# Editing a minibinder against a FadR family regulator from Verticiella

Target sequence, possibly one domain of this transcriptional regulator: MQDKSDRLKRASLADELASELRGRLLAGTYAPGERLPTGSELSASFGVSMSVVREALSRLKHEGLVRIVQGAGAFATDTFLSPAFRLDDDDDHLHRLIRVFELRQAVESEAARLAAIRRTDLQLESLRSALHVMARAVASEKDGTFADAHFHQLLAQATGNPLFIELYTFLAQHIDAAIETARMHSMLRGTWRDAHDEHVRIFEAIEAREPEAARKAIQAHIRNAAKRLGLPLLEATSEAS

Starting binder, 72 residues: SDDDLSDEEKEEKKREIRARMRESYETIYNAWSGIGARNISREEYDEFFDENWAVVESRINANPSKLPKFLQ

Computed backbone of the complex, before any changes:
Amino acid sequence: MQDKSDRLKRASLADELASELRGRLLAGTYAPGERLPTGSELSASFGVSMSVVREALSRLKHEGLVRIVQGAGAFATDTFLSPAFRLDDDDDHLHRLIRVFELRQAVESEAARLAAIRRTDLQLESLRSALHVMARAVASEKDGTFADAHFHQLLAQATGNPLFIELYTFLAQHIDAAIETARMHSMLRGTWRDAHDEHVRIFEAIEAREPEAARKAIQAHIRNAAKRLGLPLLEATSEAS
Amino acid sequence: SDDDLSDEEKEEKKREIRARMRESYETIYNAWSGIGARNISREEYDEFFDENWAVVESRINANPSKLPKFLQ
Repeated sequence: MQDKSDRLKRASLADELASELRGRLLAGTYAPGERLPTGSELSASFGVSMSVVREALSRLKHEGLVRIVQGAGAFATDTFLSPAFRLDDDDDHLHRLIRVFELRQAVESEAARLAAIRRTDLQLESLRSALHVMARAVASEKDGTFADAHFHQLLAQATGNPLFIELYTFLAQHIDAAIETARMHSMLRGTWRDAHDEHVRIFEAIEAREPEAARKAIQAHIRNAAKRLGLPLLEATSEAS
Repeated sequence: SDDDLSDEEKEEKKREIRARMRESYETIYNAWSGIGARNISREEYDEFFDENWAVVESRINANPSKLPKFLQ
């Protein structure tokens, strides 16, 4: 009776089909608004039942990758990310985000340190105005995702190395997608006010030209951002005496 | 004294500063547009820039006879 054990060790057929179709959608195999193969065609192509197809498509709909129109079919949405840079879909979504946050720590902490050294007074004023605009968004209970992303881009620019802008832009698409998904499912464990307070501490260190304080403020911000998304707590290395 | 800026000199400096700030914002806009990271319209982004410029301009105008140190 190994069949039951083998079935329990395998991903469900709906999981496997959803993963394959998600890969095609994210790779741009279907243009925005393009109709996917019919349920009958998918059932025949992949050798699965119609109930498996329906379940897979329902998952993709909940992920925002397809729109299902009763009687007309499934259509690719226009929420594509650039196909030139994608993480491998074979990875667990949670593992992908953990890797993104690990890279965030390395890149953004160095960006904050360099900004504290290299920023111009005008760049500092751009950071200050961004905090002011962000504070107004928080007070009005508006979504802070755009203002948050722009603050980090201004920080990357203040490093004096334009490659930080490009690298953060690639990271930001994964961060923004994770935040949006968590918000749509009411899974965020914090507030935009908490994030704003963290940005103020980063700004204060940069204003004061304190590179190590800026590094530590960013590291704390990224740890707290991981907590707000429900990611495993990143342990701080304890210092040996 | 020669350290005080005329109204005309102050307005010219404000235009220079605004132009540099705009250039900075355009670099970010182009990075986002180039990879489709955010679907923000040109008009929405210009409004966002104007909102941020208004904050900076307010600080400049707080001392009508001199520019703040951060803009020198």

The site is mostly helical. Target Phe146 and His150 anchor a patch covered by binder Tyr25, Ile28 and Trp32 from helix 1, and Tyr45 and Phe48 from helix 2. Around it, target Ser129 and Gln157 offer hydrogen bonds, while Glu125, Arg136 and Asp176 offer salt bridges.

All structures and binding effects here are predicted by computation, not measured in a laboratory. Each design edits the incumbent, the best binder so far, and is compared with it.

## p.Ile28Asp and p.Phe48Arg

These edits are predicted to be severely damaging. Binder Ile28 originally lies against target His150, Gln153 and Leu154, and binder Phe48 against Phe146 and His150. No reliable pose emerges, but burying charges in this largely nonpolar patch is a plausible cost.

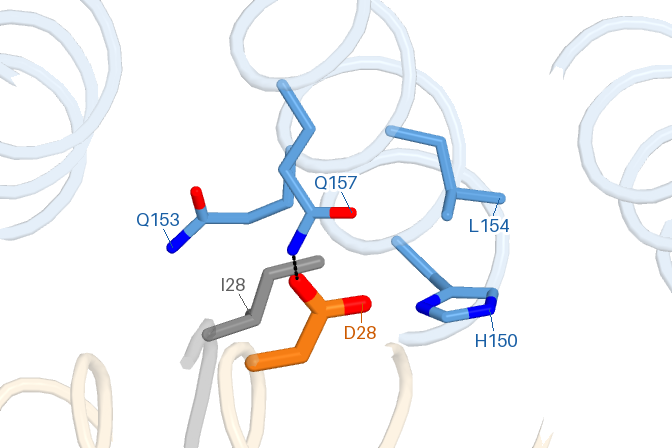
The p.Ile28Asp edit near target His150, Gln153 and Leu154, with the old side chain gray, the new one orange and target residues blue. Each close-up shows one of several predicted models, with close polar atoms joined by dashes; the description keeps to bonds found in a majority of the models.

## p.Ala37Gly and p.Arg59Val

The design ranks far worse and cannot be placed with confidence. Valine cannot reproduce the salt bridge from binder Arg59, on helix 2, to target Glu125. Glycine may also loosen the loop where binder Ala37 grazes target Gln173.

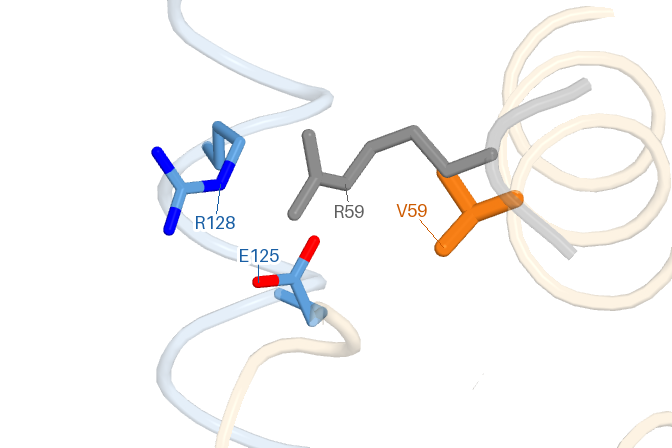
The p.Arg59Val edit, overlaid on the earlier pose, beside target Glu125 and Arg128.

## p.Thr27Arg and p.Arg59Phe

The modelled interaction gets much weaker. Binder position 27, on helix 1, stays marginal to the interface. Binder Phe59 still meets target Glu125 but cannot pair with its charge, making the lost salt bridge the likelier cause.

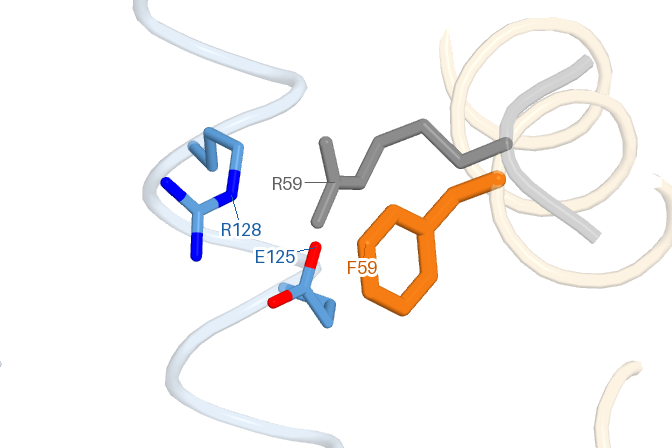
The p.Arg59Phe edit beside target Glu125 and Arg128.

## p.Asn52Phe and p.Arg59Lys

This pair is expected to hurt badly, and it yields no dependable pose. A phenylalanine side chain cannot replace the hydrogen bonds from binder Asn52, on helix 2, to target Ser129 and the Ala130 backbone. Lysine preserves the charge at binder position 59, but its own effect cannot be separated.

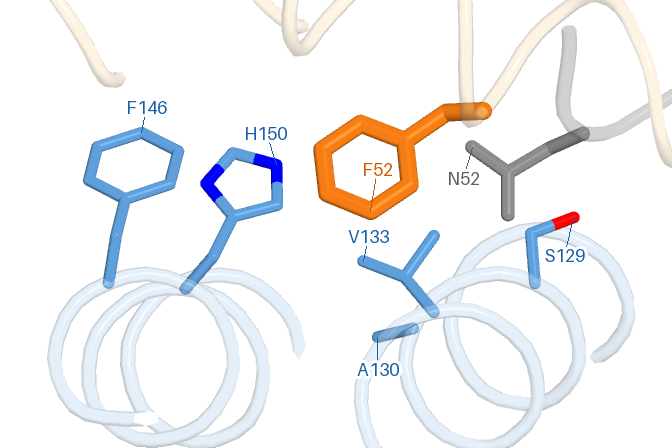
The p.Asn52Phe edit near target Ser129, Ala130 and His150.

## p.Tyr45Leu and p.Phe48Ile

Together these rank far worse. Both original rings contact target Phe146 and His150, and the tyrosine hydrogen-bonds to the latter. Binder Leu45 makes no lasting contact, and Ile48 keeps only target Phe146. Hydrophobicity alone seems insufficient without the reach and flat faces of the rings.

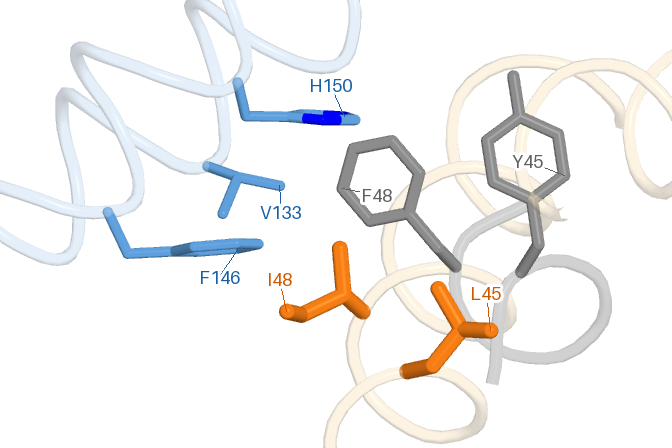
The p.Tyr45Leu and p.Phe48Ile edits near target Val133, Phe146 and His150.

## p.Ile28Met and p.Phe48Thr

A much weaker interaction is predicted. Both new side chains retain their predecessors' partners, and new hydrogen bonds appear, yet binder Trp32 loses contact with target Phe146, Ala149 and His150. Extra hydrogen bonds apparently do not compensate for disturbed packing.

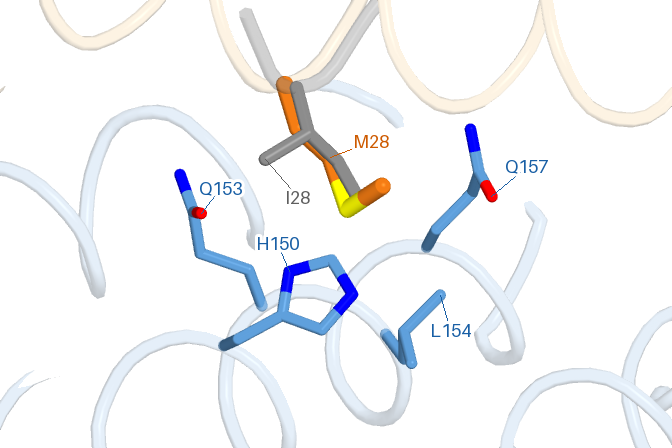
The p.Ile28Met edit near target His150, Gln153 and Leu154.

## p.Trp32Asn and p.Asn52Thr

The pair is predicted to be tolerated, ranking about level, so the incumbent stays. Binder Asn32 trades tryptophan's broad contact for a hydrogen bond to target Gln153. Binder Thr52 touches target Ser129 but loses the earlier hydrogen bonds. New contacts from binder Tyr25, Ile28 and Val56 may offset these losses.

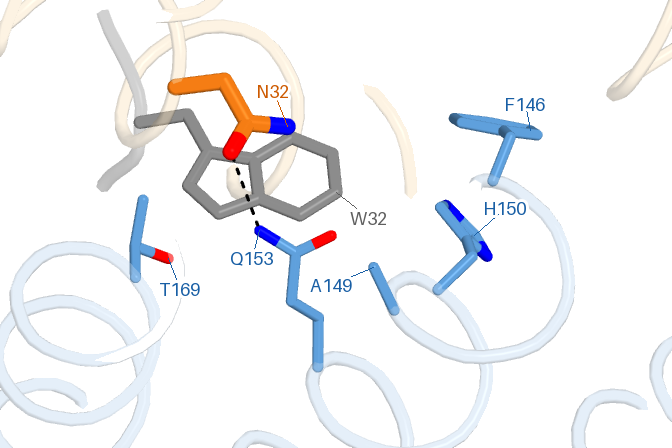
The p.Trp32Asn edit near target Phe146, Ala149, His150, Gln153 and Thr169.

## p.Met21Glu and p.Arg38Met

These edits are expected to hurt greatly. Binder loop residue Arg38 gives up the charge that pairs with target Asp176, while helix 1 gains a charge where Met21 skims target Leu122, Ser126 and Ser129. Without a trustworthy pose, the cause remains open.

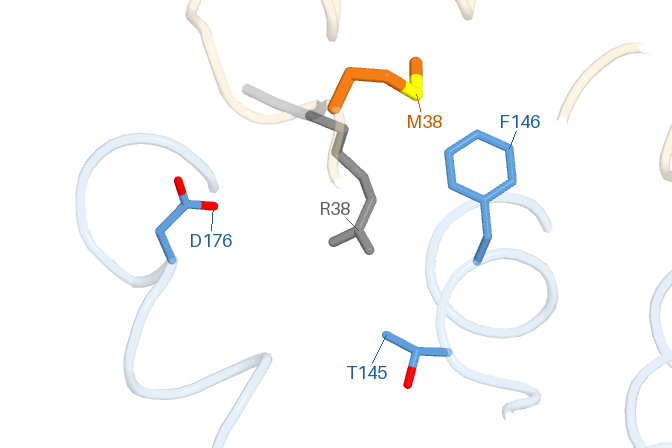
The p.Arg38Met edit near target Thr145, Phe146 and Asp176.

## p.Arg38Glu and p.Val56Arg

The result ranks far worse, with no reliable placement. Binder Glu38 would face target Asp176 with a like charge, suggesting repulsion. On helix 2, a long arginine may crowd the spot where binder Val56 lightly meets target Glu125 and Ser129.

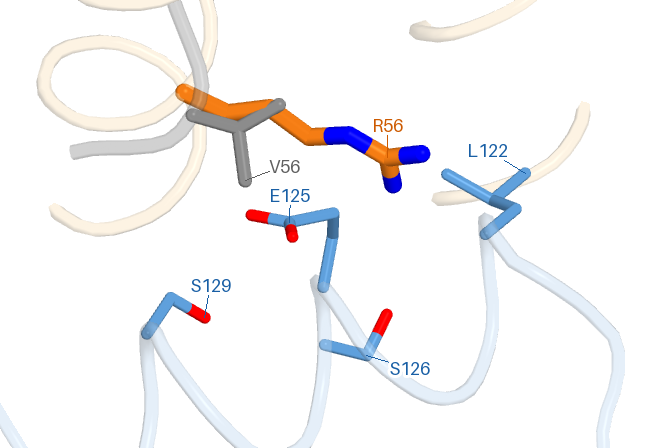
The p.Val56Arg edit, overlaid on the earlier pose, near target Glu125 and Ser129.

## p.Phe48Gly and p.Asn52Gln

The modelled interaction gets weaker. Without its ring, binder position 48 scarcely reaches target Phe146. Binder Gln52 stays against target Ser129 and Ala130 and adds a hydrogen bond to His150, which may cushion the loss.

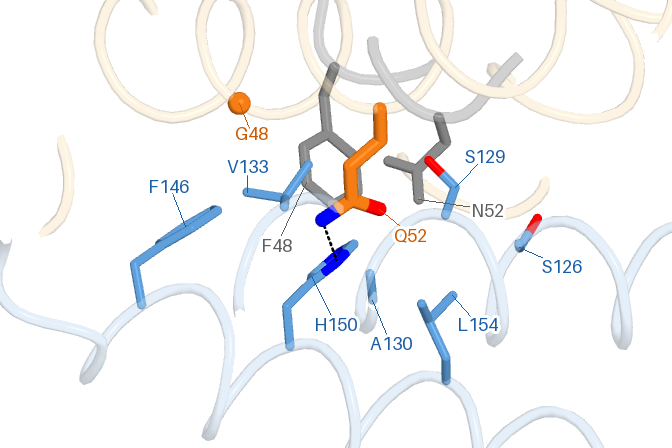
The p.Phe48Gly and p.Asn52Gln edits near target Ser129, Ala130, Phe146 and His150.

## p.Trp32His and p.Glu51Trp

This combination is predicted to be highly damaging. Binder His32 retains only target Gln153, and binder Tyr45 loses its hydrogen bond to target His150. On helix 2, binder Trp51 still meets target Val133 but forfeits the salt bridge to Arg136. Since an earlier design tolerates losing Trp32, that loss alone is an incomplete explanation.

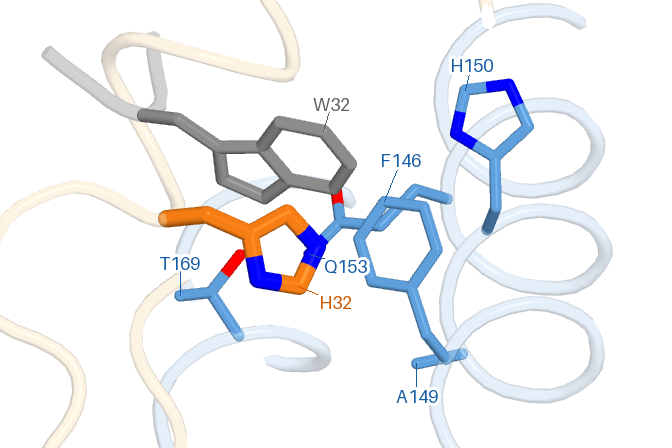
The p.Trp32His edit near target Phe146, His150 and Gln153.

## p.Met21Thr and p.Phe48Ala

The design ranks far worse, and its pose is uncertain. Alanine removes the binder ring covering target Phe146 and His150, a likely cost, although the edit at the more peripheral binder Met21 could contribute.

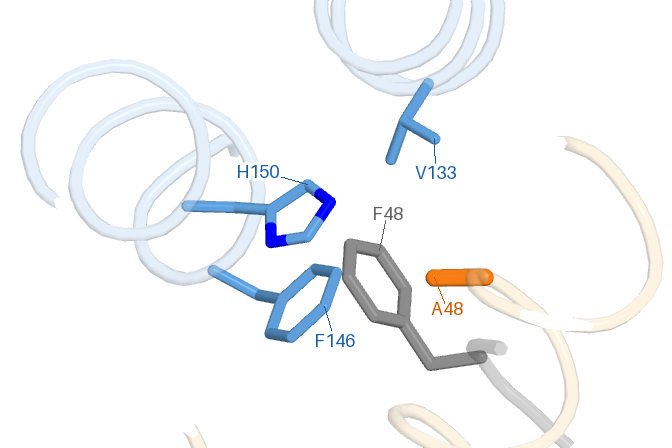
The p.Phe48Ala edit near target Val133, Phe146 and His150.

## p.Tyr25Phe and p.Ile35Ser

These edits are predicted to be advantageous, and both pass into the new incumbent. Binder Phe25 keeps its contact with target His150 while shedding a hydroxyl that may be costly to bury. Further along helix 1, Ser35 only brushes target Thr169, where isoleucine made firmer contact, and binder Val56 now rests against target Glu125. The contacts do not reveal which edit helps.

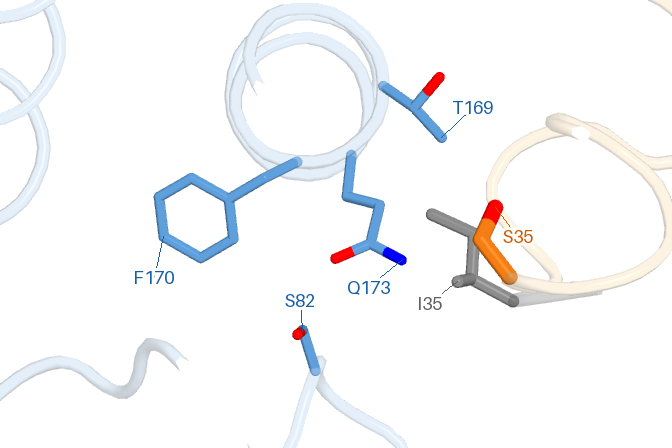
The p.Ile35Ser edit near target Thr169, Phe170 and Gln173.

## p.Ile28Leu and p.Asn52Lys

Against the new incumbent, the modelled interaction gets much weaker. Binder Leu28 leaves target His150 for Gln157 and Ile165. Binder Lys52 hydrogen-bonds to target His150 instead of Ser129 and Ala130. Binder Ile17, Trp32 and Arg38 also lose interactions, suggesting a wider shift in fit.

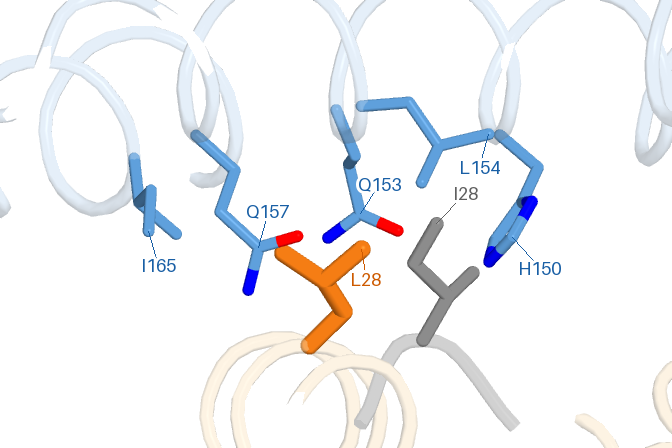
The p.Ile28Leu edit near target His150, Leu154, Gln157 and Ile165.

## p.Arg38Phe and p.Phe70Leu

The design ranks better and becomes the incumbent, carrying both edits. Binder Phe38 gives up the salt bridge but lies against target Phe146, Ala149, Ala172 and Asp176, a largely nonpolar surface that plausibly suits a ring. On helix 3, binder Leu70 keeps target Asp121 while losing Leu122 and Glu125. Neither edit is tested alone, so the credit belongs to the pair.

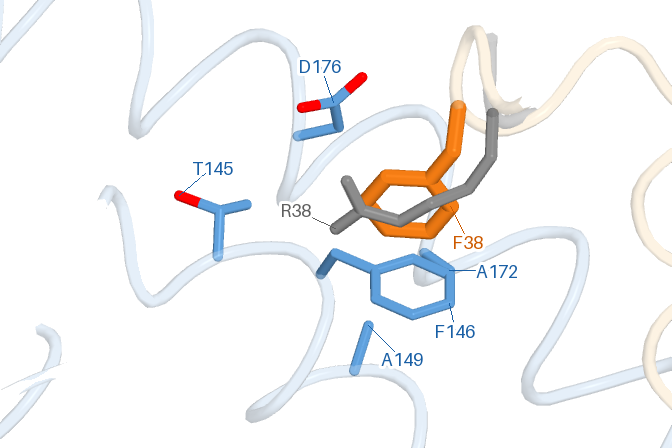
The p.Arg38Phe edit, with the old binder overlaid on the new pose, near target Phe146, Ala149, Ala172 and Asp176.

## p.Phe25Tyr and p.Ile28Lys

This pair is expected to hurt. The restored binder Tyr25 hydrogen-bonds to target His150, but binder Tyr45 loses its hold on that residue. Binder Lys28 keeps target Gln153 while losing His150 and Leu154, consistent with a charge fitting poorly here.

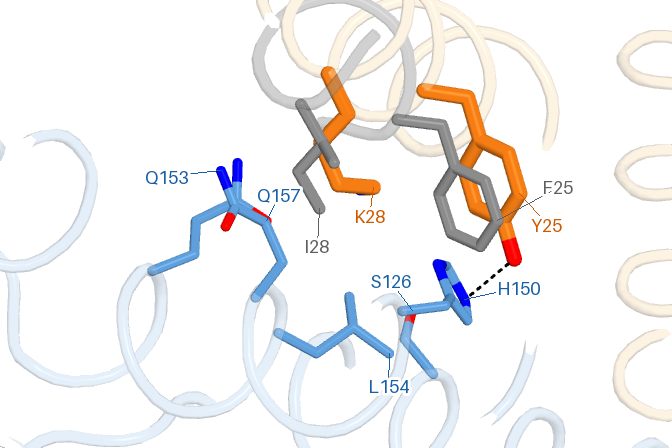
The p.Phe25Tyr and p.Ile28Lys edits near target His150, Gln153 and Leu154.

## p.Ser33Asn and p.Lys69Gln

The predicted interaction is essentially unchanged, and the incumbent stays. On helix 1, binder Asn33 loses serine's faint contact with target Arg67. On helix 3, binder Gln69 hydrogen-bonds to target Asp121, which lysine only grazed. Such a peripheral bond may add little because water competes for it.

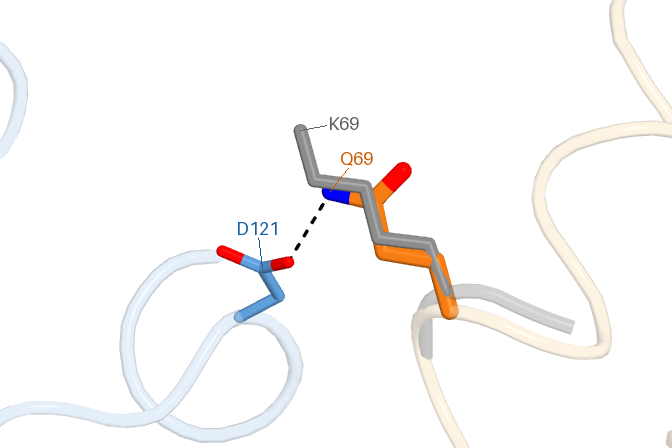
The p.Lys69Gln edit beside target Asp121.

## What this target wants from a binder

The best design carries p.Tyr25Phe, p.Ile35Ser, p.Arg38Phe and p.Phe70Leu. It ranks far better than the start, and its interface is predicted with confidence.

Final binder: SDDDLSDEEKEEKKREIRARMRESFETIYNAWSGSGAFNISREEYDEFFDENWAVVESRINANPSKLPKLLQ

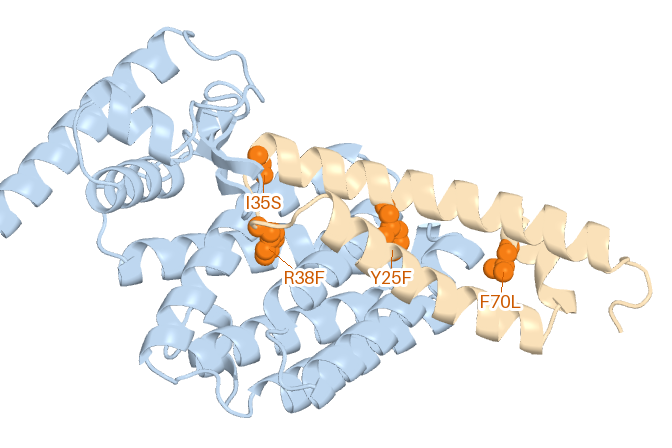
The final complex, with the target pale blue, the binder pale orange and side chains that differ from the start as orange spheres.

The predictions favor a closely fitted, largely nonpolar cover over target Phe146, His150 and Leu154: isoleucine at binder position 28 and aromatic rings at 25, 38, 45 and 48. Binder Trp32 contributes broad contact, though one design does about as well without it. Around this core, they favor keeping polar partners, with binder Ser24 meeting target Gln157, a compact Asn52 meeting target Ser129, and Arg59 meeting target Glu125.

They argue against charges at binder positions 28 and 48, smaller side chains at 45 and 48, bulky ones at 52, an acid facing target Asp176, and replacing binder Arg59. Because every design changes two residues at once, these preferences are inferences from paired edits.